Mutational analysis of a minibinder against a pyridoxamine 5'-phosphate oxidase N-terminal domain-containing protein

The target is a pyridoxamine 5'-phosphate oxidase N-terminal domain-containing protein from the PVC group.

Target sequence: MKMKRAWMMMIVALAVLVGKGEEIKSYVLIKESADKQDVFLQEVAGFLEKAGHFYLATCEQDGARVRPIKYTFVIDNKLVLVTSKKKEMYAQIQKNPKVEIARTATDGSAYLRYKGTAELCTDEAVKAKIIGDYPFFAKNFKENLVIFAIAPEMAGIFPMKGGQAKTKVFSTRRH

Starting binder sequence: SRIARARRMLAEALKDAQMSDALIDDDDITLEDLEIMLNFTEDTMRVLANSGDDSPEARELMRILRDFRREVLREMRAQ

Here is the predicted structure of the unmutated complex.
């Protein structure tokens, strides 16, 4: 039996016992206040929250890898990932930091792409905020805890039934 | 009450389990993940066993926890 299926069966049984079976959340959103966020990034975050998960693509030498991610952290106008040095995606990102996020809206009206470079987050204030708000990350991952910020290169929400795409290309000046 | 206190502890554990679920990928389950699952399962079994809760829901949860613990341990031995 797949371990994730068995884990979910346990979570459901726990939720039933504590009277929260109807409120099992499969998605986490952590964001700064709306008045500090880029307006288009607010739309991106709303899209992902409504969709309930997204797919993160990473590179390997001879292929692509993709997995579902069921949370969004939006800090300093970037999507932020919390993971472990033990995960395959950590090694993949270390070898090639180019990543892309994709998700179709659950009603089929549009799809999202968010393309960028995964950078190691060294900002201690960002780390402290994430760990302070969700102590289980530090508890679970301990010294293996890694935080990546996805520096955006391009993002867009593309209608599938006609209409105008909303896109933003993020400039990076060479120094 | 003892049961009410235990159920509040289990409600907090549920929140942690849902967050951990968001980070577990079936195609990349590590020994780290298995240790997290095992520790969570054993801690939850202790809280439940100490609660005195003998409801049908508590008995079903204990059965599921025992089965899951056995499966996690088997998987850890396979790695």
């Amino acid at each position: 039996m797949k371990m994730k299926r068995a884990w979910m069966m346990m979570i459901v049984a726990l939720a039933v016992l504590v009277g929260k079976g109807e409120e099992i959340k499969s998605y986490v959103l952590i964001k700064e206040s709306a008045d500090k966020q880029d307006v288009f990034l607010q739309e991106v975050a709303g899209f992902l929250e409504k969709a309930g998960h997204f797919y993160l693509a990473t590179c390997e030498q001879d292929g692509a890898r993709v997995r579902p991610i069921k949370y969004t952290f939006v800090i300093d106008n970037k999507l932020v990932l919390v993971t472990s040095k033990k995960k395959e995606m950590y090694a993949q990102i270390q070898k090639n930091p180019k990543v892309e996020i994709a998700r179709t809206a659950t009603d089929g009206s549009a799809y999202l792409r968010y393309k960028g470079t995964a950078e190691l987050c060294t900002d201690e204030a960002v780390k402290a905020k994430i760990i302070g708000d969700y102590p289980f990350f530090a508890k679970n991952f301990k010294e293996n805890l890694v935080i990546f910020a996805i520096a955006p290169e391009m993002a867009g929400i593309f209608p599938m039934k006609g209409g105008q795409a909303k896109t933003k290309v993020f400039s990076t000046r060479r120094h | 009450s003892r049961i009410a206190r235990a159920r509040r502890m289990l409600a907090e554990a549920l929140k942690d389990a849902q967050m951990s679920d968001a980070l577990i990928d079936d195609d990349d389950i590590t020994l780290e993940d298995l240790e997290i699952m095992l520790n969570f399962t054993e801690d939850t079994m202790r809280v439940l066993a100490n609660s005195g809760d003998d409801s049908p829901e508590a008995r079903e949860l204990m059965r599921i926890l025992r089965d899951f613990r056995r499966e996690v341990l088997r998987e850890m031995r396979a790695q």

All structures here are predicted, and every binding outcome is computed from them rather than measured.

1. Glu32Leu, in the binder's second helix, sharply reduces predicted binding. The glutamate hydrogen-bonds to the target's Ser84 and Asn144 and lies against Lys86 and Phe141, whereas the variant cannot be placed reliably on the target. Leucine's side chain cannot form hydrogen bonds, so the loss of a polar anchor is the likely cause. The starting design is retained.

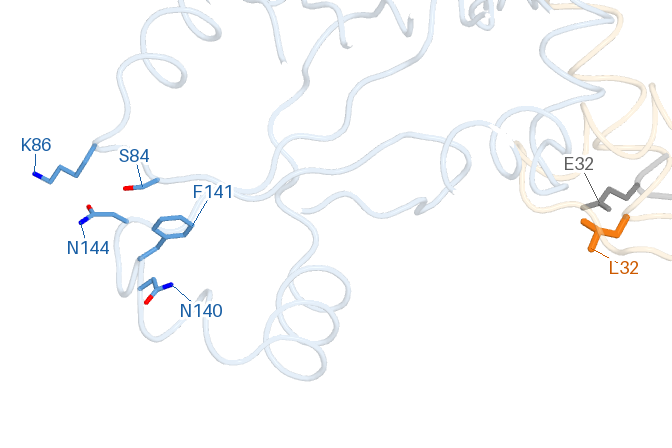
Glu32Leu beside target Ser84, Lys86, Phe141 and Asn144, with the old side chain gray, the new one orange and target residues blue. Dashes in these pictures mark polar contacts in a single prediction; the discussion ignores those that don't recur across predictions.

2. Asp21Glu + Leu23Met, both in the first helix, improves predicted binding. Asp21 forms a salt bridge with the target's Lys4. The longer glutamate pairs with Lys70 instead and adds contact with Met8, while still touching Lys4, Trp7 and Ile11. Met23 keeps leucine's contacts with target Tyr71, Phe137 and Phe141 but leaves Phe136. Extra reach at position 21 may help, although neither mutation is tested alone. Both are carried forward.

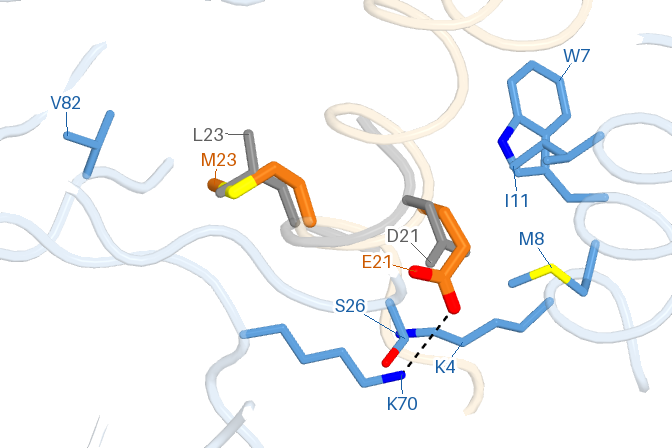
Asp21Glu + Leu23Met with target Lys4, Trp7, Met8, Ile11 and Lys70.

3. Leu10Phe + Glu21Tyr, also in the first helix, ranks worse than the best design so far. Phe10 extends leucine's contact with target Leu14 to Leu17 and Val18, but the binder's Ala11 loses Val18. Tyr21 preserves the glutamate's packing and reaches target Ser26, yet cannot form the salt bridge to Lys70. The missing charge may outweigh the added packing, though either mutation could be responsible.

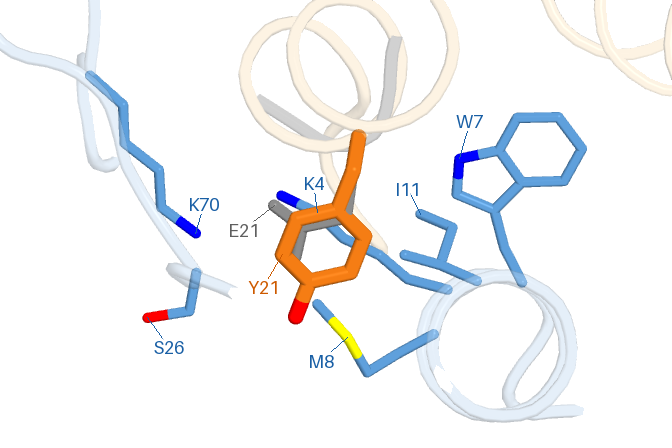
Glu21Tyr with target Lys4, Trp7, Ser26 and Lys70.

4. With Asp26His + Glu75Ser, computed binding goes down steeply. Asp26, in the loop after the first helix, touches target Lys2 and Lys4 and hydrogen-bonds to the backbone of Met3 and Lys4. Glu75, in the third helix, touches target Met1. The variant has no dependable binding pose. Removing acidic groups near this lysine-rich end of the target is a plausible cause, but the two effects cannot be separated.

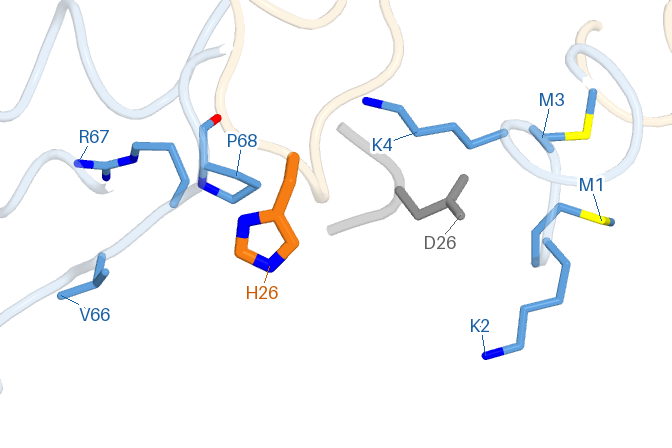
Asp26His, overlaid on the earlier design's pose, with target Met1, Lys2, Met3 and Lys4.

5. Met19Lys, in the first helix, weakens the modelled interaction. Methionine rests against the target's aromatic cluster of Tyr134, Phe136 and Phe137. Lysine keeps only Phe136 of these and touches Tyr27, while the binder's Ile36 loses its contact with Phe141. A charged tip probably suits these rings less well than methionine's flexible, nonpolar chain, and the mutation is not kept.

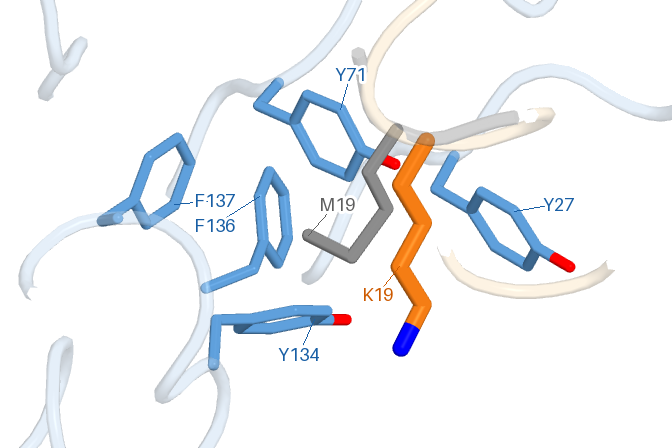
Met19Lys with target Tyr27, Tyr134, Phe136 and Phe137.

6. Asp25Glu leaves predicted binding essentially unchanged. This loop residue only grazes target Arg67 and Lys87, and the longer side chain adds an equally faint contact with Met89. The neighboring binder residue Asp26 loses its hydrogen bond to the backbone of target Lys4 without evident cost. Either acid appears acceptable at this peripheral position, and Asp25 stays.

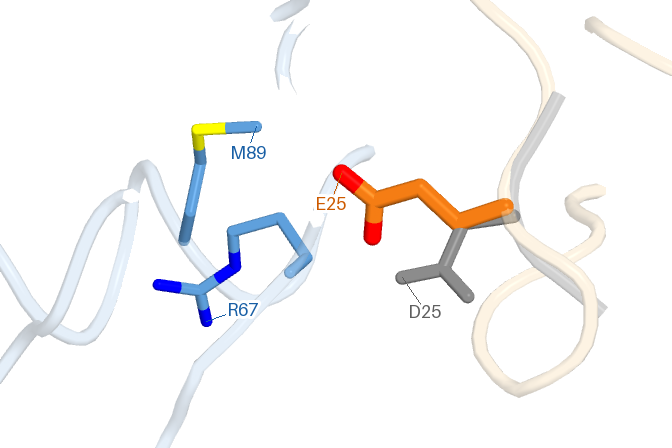
Asp25Glu with target Arg67 and Met89.

7. Glu21Val + Ile36Lys ranks far worse than the best design so far. Glu21 supplies the salt bridge to target Lys70, and Ile36, in the second helix, sits against Asn140 and Phe141. No reliable complex is predicted after the change. Valine lacks the glutamate's reach and charge, while lysine would bring a charge up to an aromatic ring, so either could account for the loss.

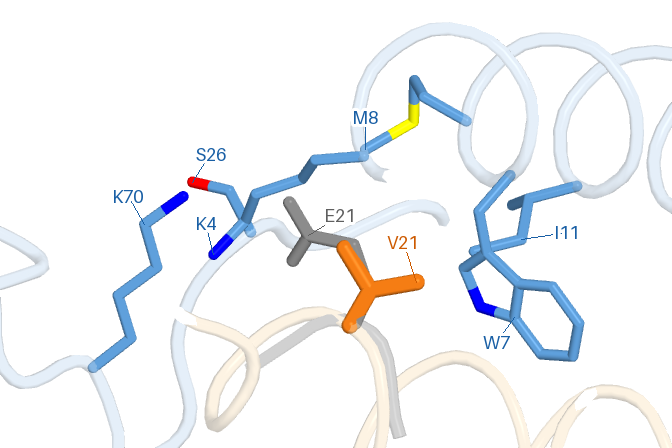
Glu21Val, overlaid on the earlier design's pose, with target Lys4, Trp7, Ile11 and Lys70.

8. Glu32Asn + Leu34Val, in the second helix, is expected to reduce affinity greatly. The variant's position on the target becomes uncertain. Asparagine can hydrogen-bond, but it is neutral and shorter than glutamate and may not span target Ser84 and Asn144. Leu34 only brushes target Met3. Together with Glu32Leu, this points to position 32, although a contribution from Val34 cannot be excluded.

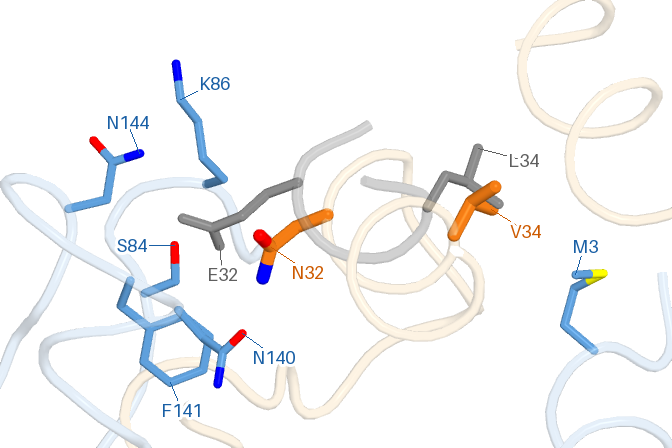
Glu32Asn + Leu34Val, overlaid on the earlier design's pose, with target Met3, Ser84, Lys86 and Asn144.

9. Ala17Ser, in the first helix, brings a large drop in computed binding. Alanine fits against target Trp7 and Ile11, and its backbone hydrogen-bonds to Trp7. With serine, the model finds no trustworthy arrangement of the chains. The added hydroxyl is probably costly to bury against this nonpolar surface, and serine also favors a helix less than alanine does.

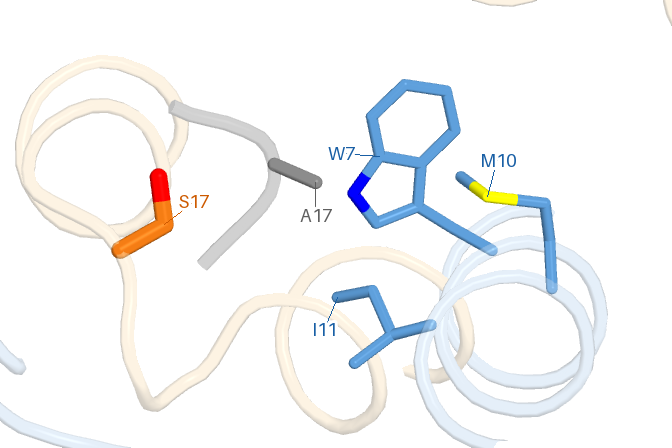
Ala17Ser, overlaid on the earlier design's pose, with target Trp7, Met10 and Ile11.

10. For Met19Trp + Phe40Ile, the modelled interaction gets much weaker. Met19 contacts target Tyr134, Phe136 and Phe137, and Phe40, in the second helix, covers Trp7 and Met10. The variant yields no credible pose. A rigid indole may crowd the aromatic cluster, and isoleucine may cover the target's helix less fully than a phenyl ring, but neither effect is isolated.

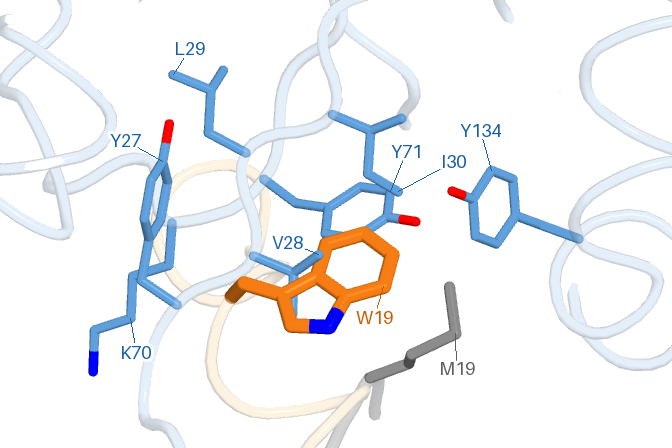
Met19Trp, overlaid on the earlier design's pose, with target Tyr27, Val28, Tyr71 and Tyr134.

11. Ala58Ser, in the third helix, ranks about level with the best design so far. Both side chains make only marginal contact with target Leu17. The substitution that is so costly at position 17 is therefore tolerated here, presumably because the hydroxyl is not pressed against the target. Ala58 is retained.

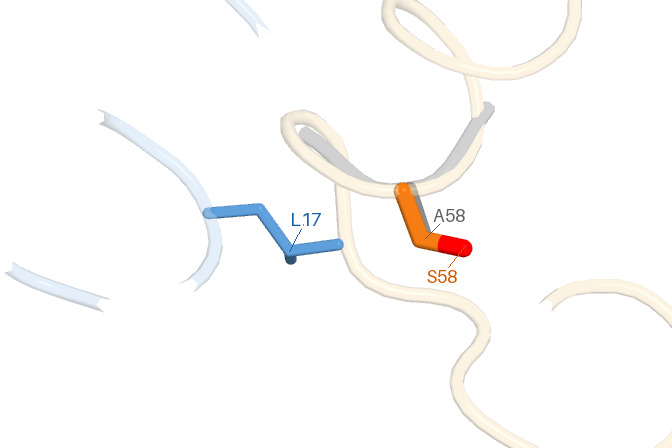
Ala58Ser with target Leu17.

12. Thr30Ser, in the loop leading into the second helix, strongly reduces predicted binding. Threonine leans on target Lys86, and the serine variant has no well-defined placement. Only a methyl group is removed, and this contact hardly explains so large an effect. Threonine's branched side chain may help shape the loop that positions the binder's Glu32.

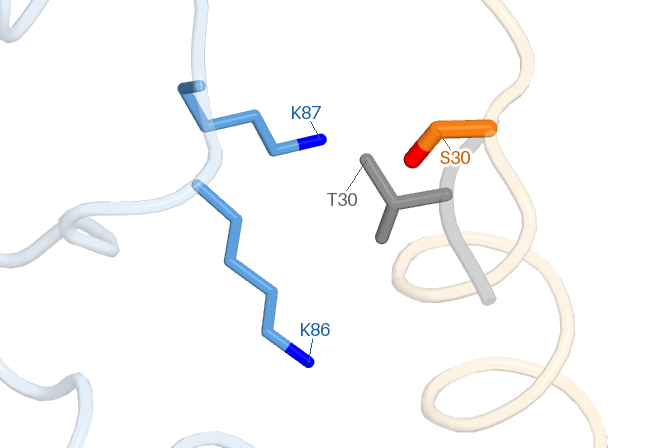
Thr30Ser with target Lys86 and Lys87.

13. Phe68Val, in the third helix, is expected to enhance affinity. Phenylalanine touches target Met3, Ala6 and Trp7, while valine keeps Ala6 and Trp7. Elsewhere, the binder's Leu34 now packs against Met3, Asp25 meets Arg67, and Asp26 forms a salt bridge with Lys4, although Ile24 and Asp26 lose hydrogen bonds to that lysine. The smaller side chain may let the target's N-terminal helix settle more favorably. Val68 joins Glu21 and Met23 in the best design so far.

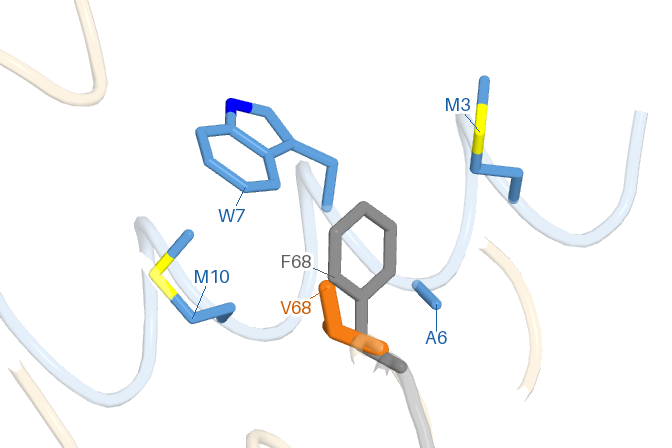
Phe68Val with target Met3, Ala6, Trp7 and Met10.

14. Ser20Met, in the first helix, ranks far worse. Both residues contact target Trp7 and Phe136, so the larger one gains no new partner. The binder's Glu21 switches its salt bridge from Lys70 to Lys4, Asp26 loses its own with Lys4, and Ala11 leaves Val18. In this sequence, the extra bulk may shift the binder enough to disturb its charge pairing.

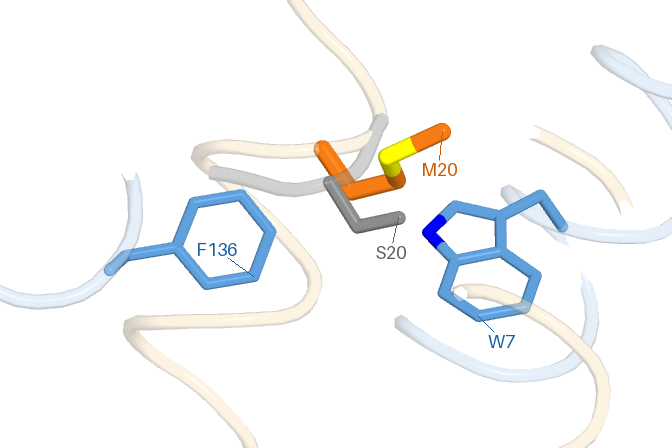
Ser20Met with target Trp7 and Phe136.

15. With Ala13Phe + Ser20Met, both in the first helix, predicted binding is about the same as for the best design so far. Met20 again touches target Trp7 and Phe136, but the salt bridges now persist, and the binder's Arg7 gains contact with target Leu17. Comparison with Ser20Met alone suggests that Phe13 offsets the penalty. Its contacts do not show how, since it only skims target Leu14, as alanine does. Neither mutation is carried forward.

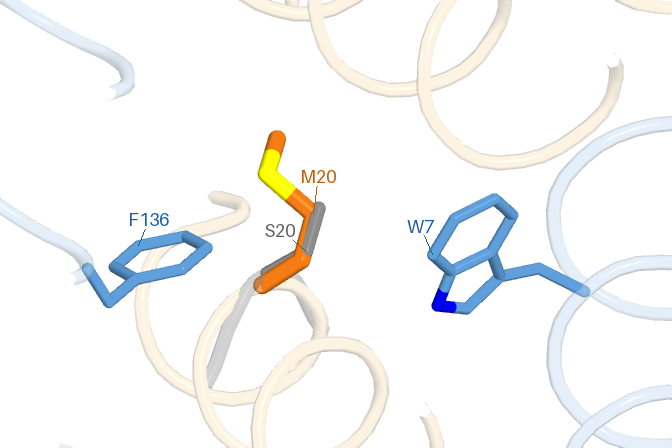
Ser20Met with target Trp7 and Phe136.

The best design overall carries Asp21Glu + Leu23Met + Phe68Val. It ranks far better than the starting design, and its interface is predicted with confidence.

Final binder sequence: SRIARARRMLAEALKDAQMSEAMIDDDDITLEDLEIMLNFTEDTMRVLANSGDDSPEARELMRILRDVRREVLREMRAQ

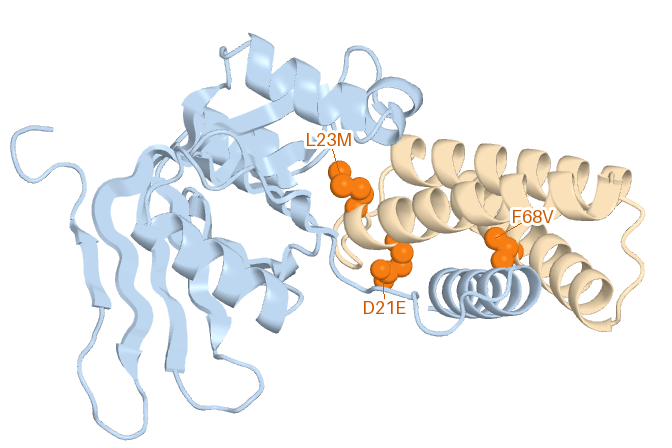
The final complex, with the target pale blue, the binder pale orange and side chains that differ from the start as orange spheres.

The predictions favor a binder that covers the nonpolar face of the target's N-terminal helix, from Met3 to Val18, with closely fitted side chains. Binder position 17 favors alanine over serine, and position 68 favors valine over phenylalanine. Phe40 lies on the same face, though it is never mutated alone. Serine is the safer choice at position 20, where methionine is tolerated only alongside Phe13. Against the target's aromatic patch of Tyr134, Phe136, Phe137 and Phe141, the preferred design places nonpolar Met19, Met23 and Ile36.

The modelled interface also relies on polar anchors: glutamate at binder position 32 for target Ser84 and Asn144, glutamate at 21 for Lys70, and aspartate at 26 for Lys4. The evidence is most direct for position 32, since the other two change only in combination. Threonine is favored at position 30 beside target Lys86, while the peripheral positions 25 and 58 accept conservative changes. The predictions argue against removing the acidic anchors, placing a charge or hydroxyl against the nonpolar patches, and assuming that a larger side chain makes a better interface.